A tyrosine, with an arginine beside it on the same helix, marked the site on an adenine methyltransferase that a 67-residue minibinder was modelled against. All structures and binding effects described here were computed, not measured.

Target sequence: MPVKSAAAAPPGGFTGAGGAAFSSARDDWETPAWLFSALDSEFHFTLDAASSDANAKCERHLTKRDDGLAADWGGERVWVNPPYGRGVGAWARKAAIEGAKPRTTVALLVAARTDTEWFLRYILGHAEIRLVRGRIRFELAGVAQGPAPFPSMVAVFGEGAAPGKVSSIANAAARGGKGAS

Starting binder: MESPAERRSPAAFKIALAIVKLLREALKRGRPPKGFDREDTERDLETLMKLMPEEPAEEIRRLFAAL

Here is the predicted structure of the unmutated complex.
């Protein structure tokens, strides 16, 4: 069985290096603005399925009280940055199920834990994969925090996705400096 | 040989099959998948079966009942 900490997120990292260390115990980590903006320009999301009123990326959003795992996402273009604890597999399964519905797109941001049952069962072969270049800095109240202690990917299901395609995505503002080598 | 259900195997059938196969593998090991809830799983499978033709839906139903 995979080790929980590797799949769900490492235990707390270092502190002080540009903000709070990532922890799967928090459920208010916000998607970095650049990543959301890049994907939103392509998919035009209509629903944020795993949010709070304070951190939602879409006007229409589901909070913990609404229970996004139980909701019907059919007909929506859905952004999902789920809580990164033991329940990530349930979110991957939900994204795959909802993505099979007519006129539905789901973009799921998760750690690139390719050895997990949820990746192998629900993402591999079912989603288009965008590997995030570099380590993302999740935000709190719009402020970027320390780098995540894991690589990330975006899994895209449903309309507009090419299952099995793998590509990368990077922050365009940082690309010029990094590409100079 | 590819069956009629496989020729018309929409994403829904592939996901439903993945769910059932995971359960079968876990039961052979004597423990359920992490976070397993039977009612949630039945609900998910019913959602997926509504998205596929009757023949593949019946195949999923039969495979799940055999667990």
């Amino acid at each position: 069985m995979p080790v929980k900490s590797a799949a769900a997120a490492p235990p707390g990292g270092f502190t002080g290096a540009g903000g709070a260390a990532f922890s799967s115990a928090r459920d208010d980590w916000e998607t970095p603005a650049w990543l959301f903006s890049a994907l939103d320009s392509e998919f035009h999301f209509t629903l944020d399925a795993a949010s709070s009123d304070a951190n939602a990326k879409c006007e229409r959003h589901l909070t913990k009280r609404d229970d996004g795992l139980a909701a019907d996402w059919g007909g929506e273009r859905v952004w999902v940055n789920p809580p990164y604890g033991r329940g990530v597999g349930a979110w991957a399964r939900k994204a795959a199920i909802e993505g099979a519905k007519p006129r539905t797109t789901v973009a799921l941001l998760v750690a690139a834990r390719t050895d997990t049952e949820w990746f192998l069962r629900y993402i591999l072969g079912h989603a288009e994969i965008r590997l995030v270049r570099g380590r993302i800095r999740f935000e709190l109240a719009g402020v970027a925090q320390g780098p995540a202690p894991f690589p990330s990917m975006v899994a895209v299901f449903g309309e507009g996705a090419a299952p099995g395609k793998v590509s990368s995505i990077a922050n365009a503002a940082a690309r010029g400096g990094k590409g100079a080598s | 040989m590819e069956s009629p259900a496989e020729r018309r195997s929409p994403a829904a059938f592939k996901i439903a099959l993945a769910i059932v196969k995971l359960l079968r593998e876990a039961l052979k090991r004597g423990r359920p998948p992490k976070g397993f809830d039977r009612e949630d799983t039945e609900r998910d499978l019913e959602t997926l079966m509504k998205l596929m033709p009757e023949e593949p839906a019946e195949e999923i139903r039969r495979l799940f009942a055999a667990l």

On binder helix 1, I19 lay against that tyrosine, the target's Y122, and against its R93. Binder I15 met target A96 and H126, while binder L22 and E25 met target R121, the glutamate through a salt bridge. On helix 2, T41 hydrogen-bonded to target R93 and D44 formed a salt bridge with it. Binder D44 and L48 covered target I97, and L51 reached target A100 and K101. Each round altered the best design so far, called the reference.

In round 1, given K21N/R31L, the model expected essentially unaltered binding. Binder position 21 only grazed target R121 as either lysine or asparagine, and loop position 31 made no lasting contact. The starting design remained the reference.

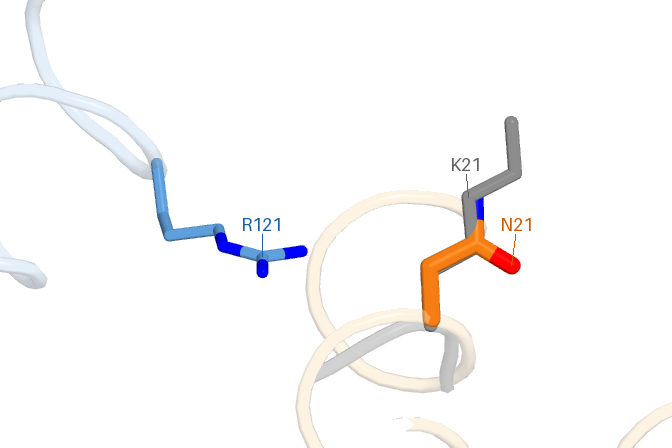
K21N beside target R121, with the old side chain gray, the new one orange and the target blue. Each close-up shows one of several predicted models, with close polar atoms joined by dashes; some don't hold up in repeat predictions, and the text doesn't count them.

Modeling in round 2 suggested that, upon A11N, the binder lost affinity. The alanine had brushed target A100, and the asparagine brushed P163 instead. Such faint contacts did not explain the loss, and the change was dropped.

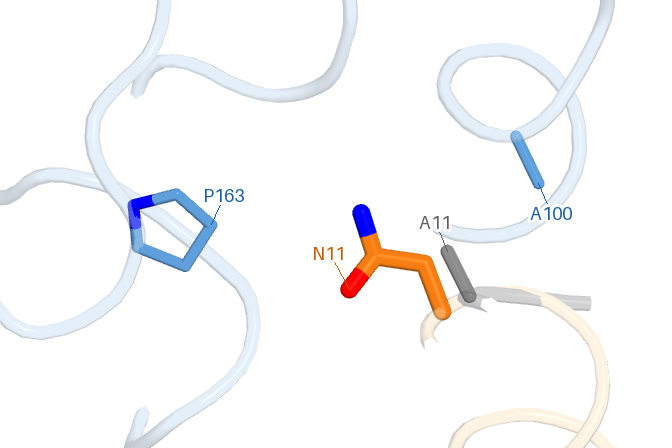
A11N with target A100 and P163.

The predicted affinity of the A18L variant, in round 3, sank below the reference. Leucine pressed on target R121 and Y122, where alanine had hardly reached R121. However, binder I19 lost Y122 and binder E25 lost its salt bridge, so the added bulk may have displaced useful neighbours. Alanine stayed.

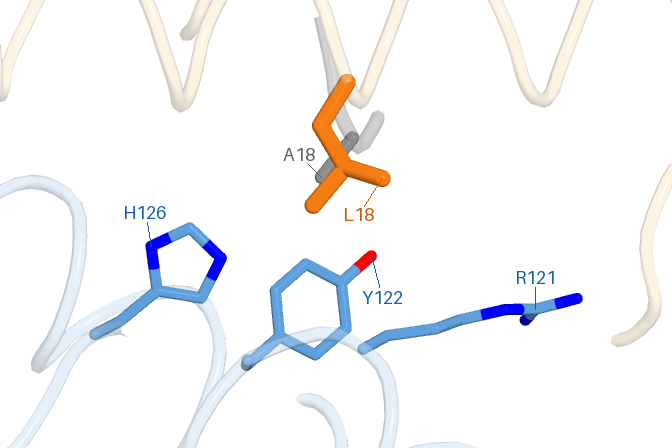
A18L with target R121, Y122 and H126.

Given D44E in round 4, the model expected greatly diminished binding. Glutamate kept both the salt bridge to target R93 and the contact with I97, and added packing against R93. The contacts offered no clear reason for so large a penalty from one extra methylene. Aspartate was retained.

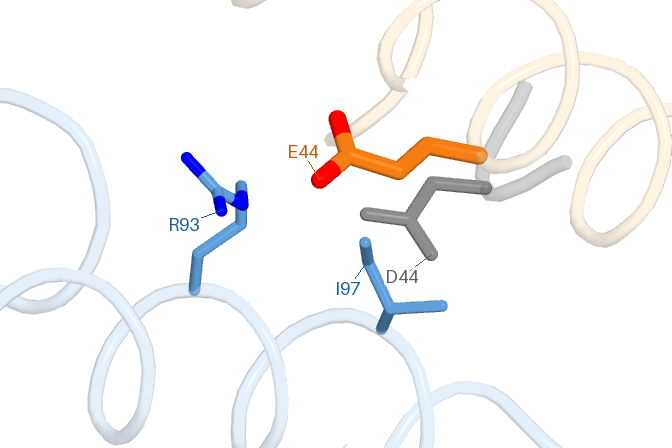
D44E with target R93 and I97.

In round 5, modeling suggested that I15F cost the binder much of its affinity. The ring added target I97 and Y122 to the A96 and H126 contacts, but the binder shifted and its I19 came away from target R93 and Y122. Phenylalanine was probably too large for the original fit, and it was discarded.

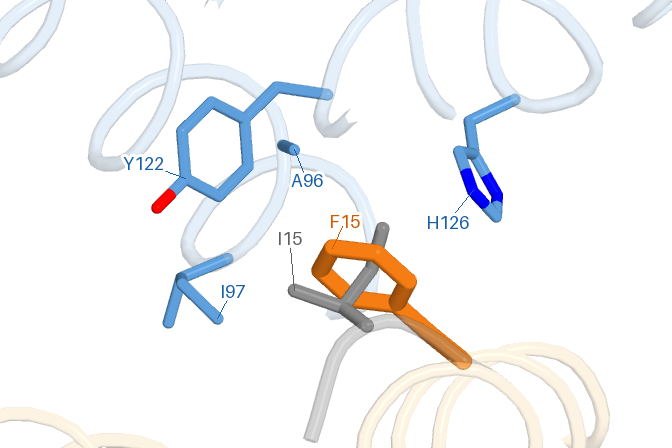
I15F with target A96, I97, Y122 and H126.

The L22E variant of round 6 rose above the reference in predicted affinity and replaced it. Leucine had rested on target R121 alone, whereas glutamate lay along both R121 and Y122 and hydrogen-bonded to the tyrosine. Its methylenes could plausibly preserve the packing while its carboxylate suited these polar neighbours. Binder I15 and I19 also gained contact with target I97, and binder L51 with target P102.

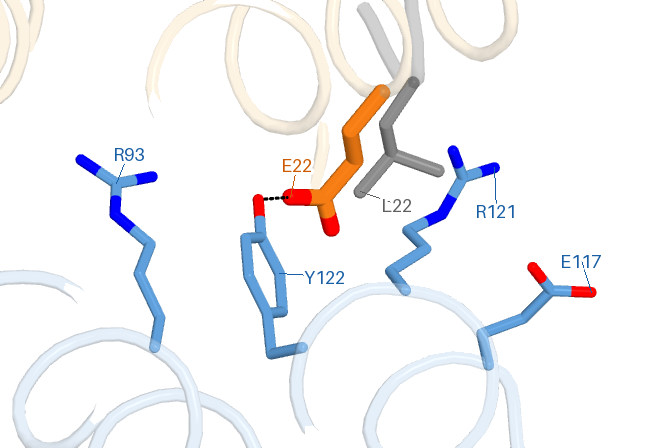
L22E with target R93, E117, R121 and Y122.

With L51D in round 7, the model expected about the same binding. Aspartate kept target P102 but gave up A100 and K101. Elsewhere, binder E22 formed a salt bridge with target R93 and binder F36 settled against that arginine, perhaps in compensation. The reference stood.

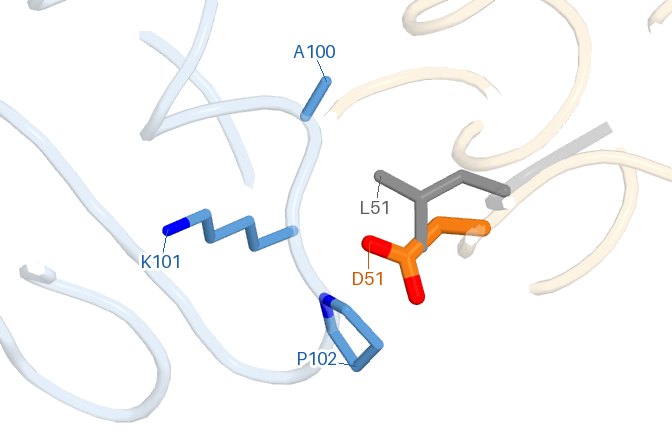
L51D with target A100, K101 and P102.

Upon I19E/E25D in round 8, modeling indicated a large loss of affinity. Binder E19 made a salt bridge to target R93 and a hydrogen bond to Y122, but lacked isoleucine's packing on I97 and Y122. Binder E22 traded its hydrogen bond for a salt bridge with target R121, which the shortened D25 no longer held. A charge in a formerly nonpolar contact may have been costly, although the changes were not separated. Neither was kept.

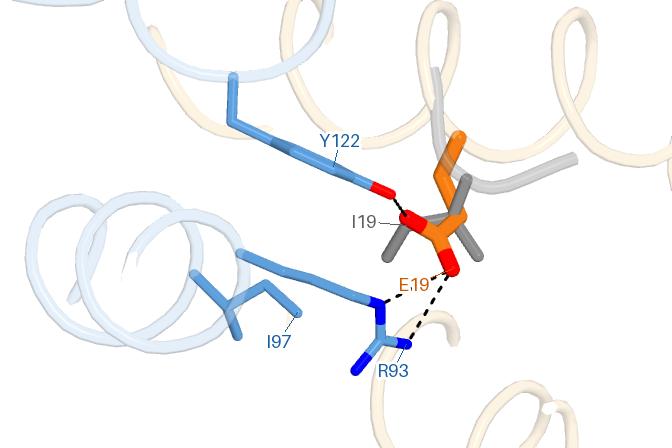
I19E with target R93, I97 and Y122.

In round 9, the D44H variant's computed affinity stayed level with the reference, which was retained. Histidine still lay on target I97 but made no salt bridge to R93. Binder E22 paired with that arginine instead, possibly making up the difference.

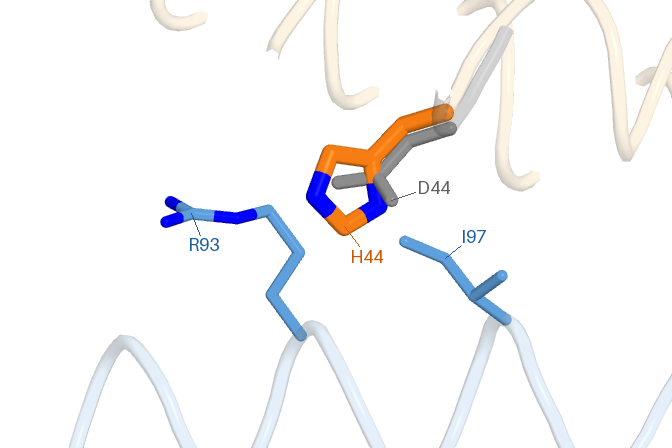
D44H with target R93 and I97.

Given K21E/E25D in round 10, the model expected improved binding, and both changes entered the reference. Binder D25 held the salt bridge to target R121 without E25's close approach to the like-charged target E117. Position 21 still only skimmed R121, but now with the opposite charge to it. Either change might have eased repulsion. The presence of E25D here also pointed toward I19E as the likelier liability in round 8.

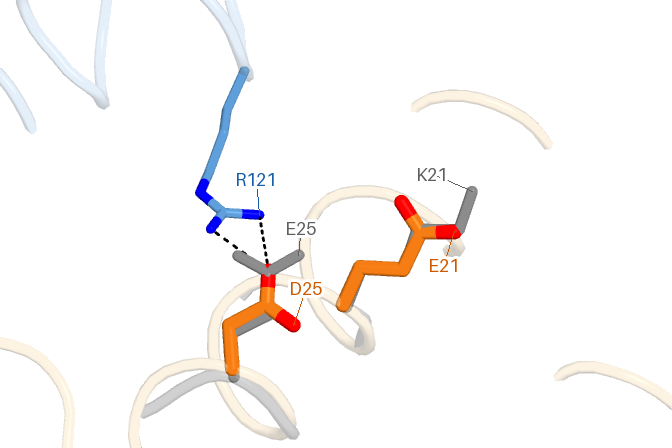
K21E/E25D with target R121.

Modeling in round 11 suggested that the binder lost affinity upon K14V. In the reference, the lysine lay against target H126 and hydrogen-bonded to the backbone of G125. Valine kept the packing, but its side chain had no donor for that bond, a likely reason for the decline. Binder T41 also lost its hydrogen bond to target R93. Lysine stayed.

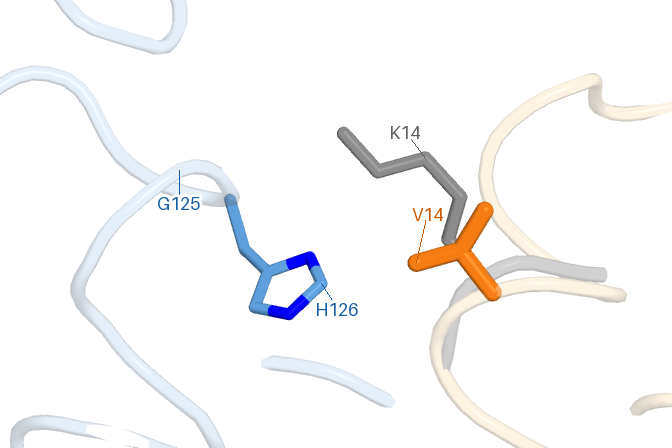
K14V with target G125 and H126.

The P10R/D37S variant, in round 12, surpassed the reference in predicted affinity and took its place. Neither position had a persistent target contact before or after, and the hydrogen bond from binder T41 to target R93 disappeared. The contacts left this gain unexplained.

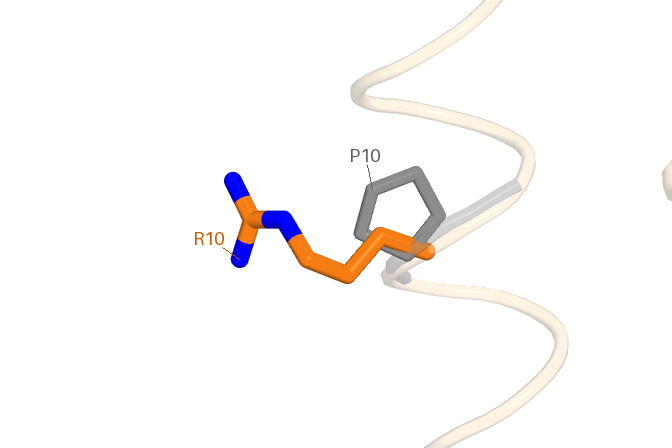
P10R, with no target residue near enough to draw.

For I19A/P56Q in round 13, the model expected little difference in binding. Alanine gave up most of isoleucine's contact with target R93, I97 and Y122, while position 56, on helix 3, stayed out of the interface. Binder F36 now met target A90 and R93, and T41 regained its hydrogen bond, which may have offset the loss. The pair was not adopted.

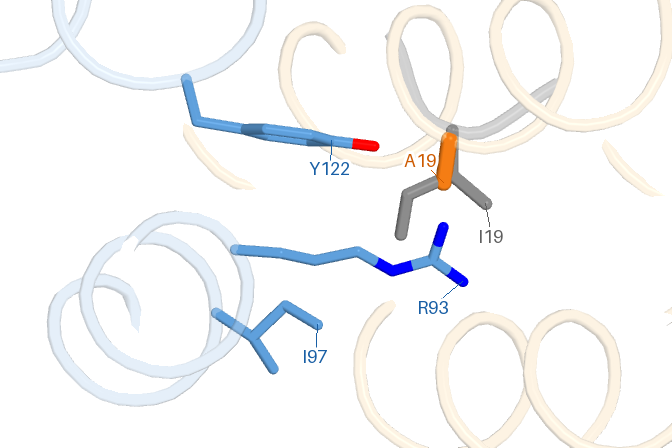
I19A with target R93, I97 and Y122.

In round 14, modeling suggested that the binder retained its affinity upon F36V. Valine in this loop leaned on target R93, whereas phenylalanine had made no stable contact in the reference. The added contact brought no evident advantage, and the change was set aside.

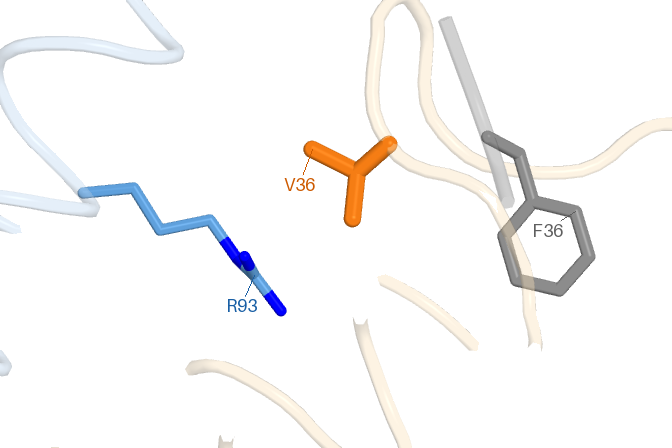
F36V with target R93.

The computed affinity of the E21D/D40R variant, in round 15, remained near that of the reference. Binder D21 turned a glancing contact with target R121 into a salt bridge. Position 40, previously free of the target, just reached its D67, L69 and R93, and binder T41 again hydrogen-bonded to R93. Neither change was carried forward.

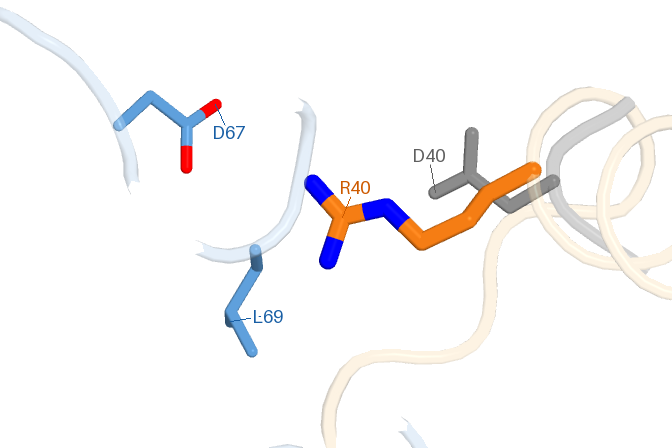
D40R with target D67 and L69.

Given K14E/I19F in round 16, the model expected roughly unaltered binding, so the reference stood. Binder E14 lost the bond to target G125 and most contact with H126, while F19 kept target R93 and I97 but not Y122. Binder D44 also lost its salt bridge. The contacts did not explain this tolerance, which suggested that the G125 bond was dispensable in some settings.

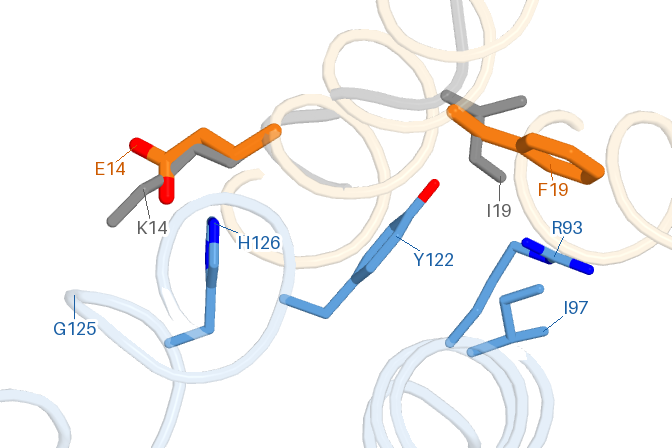
K14E/I19F with target R93, I97, Y122, G125 and H126.

Upon T41Y in round 17, the modelled binder kept about the same affinity. Tyrosine rested against target R93, which threonine had only brushed. As with F36V, more packing on this arginine appeared to add little, and threonine stayed.

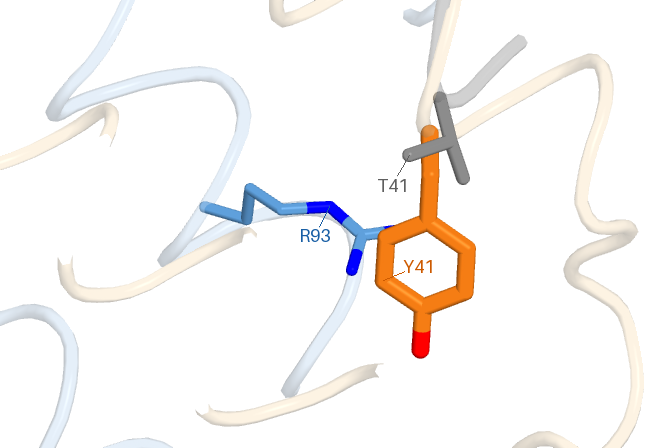
T41Y with target R93.

In round 18, the D25K/D44M variant's predicted affinity fell far below the reference. The salt bridges to target R121 and R93 both vanished, and the binder adopted a different pose. Its K25 found no regular partner, while M44 left target I97 for D115 and a backbone hydrogen bond with T114. Removing both acids together probably unseated the binder, and the pair was rejected.

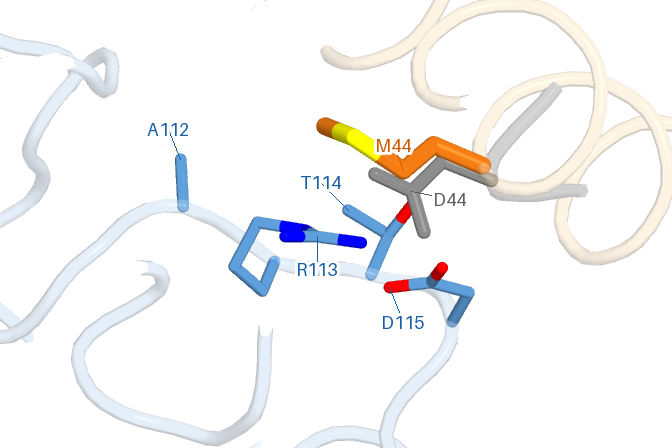
D44M near target A112, R113, T114 and D115, with the old binder laid onto the new pose.

The best design was therefore the reference from round 12. It carried P10R/K21E/L22E/E25D/D37S and was predicted to bind far better than the start.

Final binder: MESPAERRSRAAFKIALAIVEELRDALKRGRPPKGFSREDTERDLETLMKLMPEEPAEEIRRLFAAL

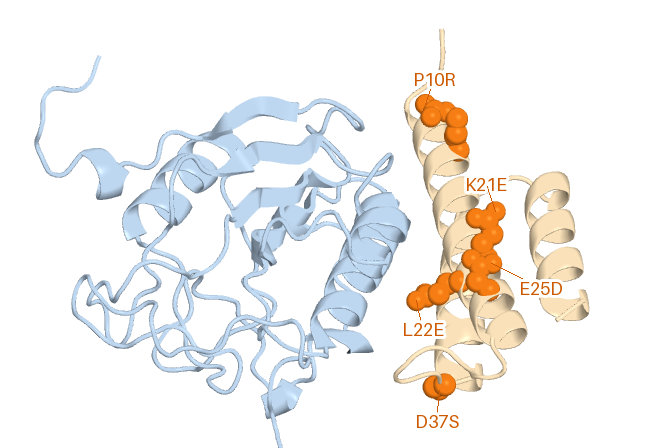
The final complex, with the target pale blue, the binder pale orange and side chains that differ from the start as orange spheres.

The predictions favored a nonpolar centre of moderate bulk, with polar groups around it. In the confidently modelled final interface, binder I15, A18, I19 and L48 together covered target A96, I97, Y122 and H126, while binder L51 and R8 met the target's A100 to P102. Around the target's R121 and Y122, the favored binder side chains were acidic: glutamate at 22, the only change that helped in isolation, and aspartate at 25, which arrived with glutamate at 21. Lysine was preferred to valine at binder position 14, facing target G125. At binder position 44, facing target R93, aspartate and histidine served about equally.

The predictions disfavored extra bulk at binder positions 15 and 18, asparagine at 11, glutamate at 44 and probably at 19, and the joint removal of the acids at 25 and 44. Added contacts alone were a poor guide, since several variants touched more of the target with no gain in predicted binding.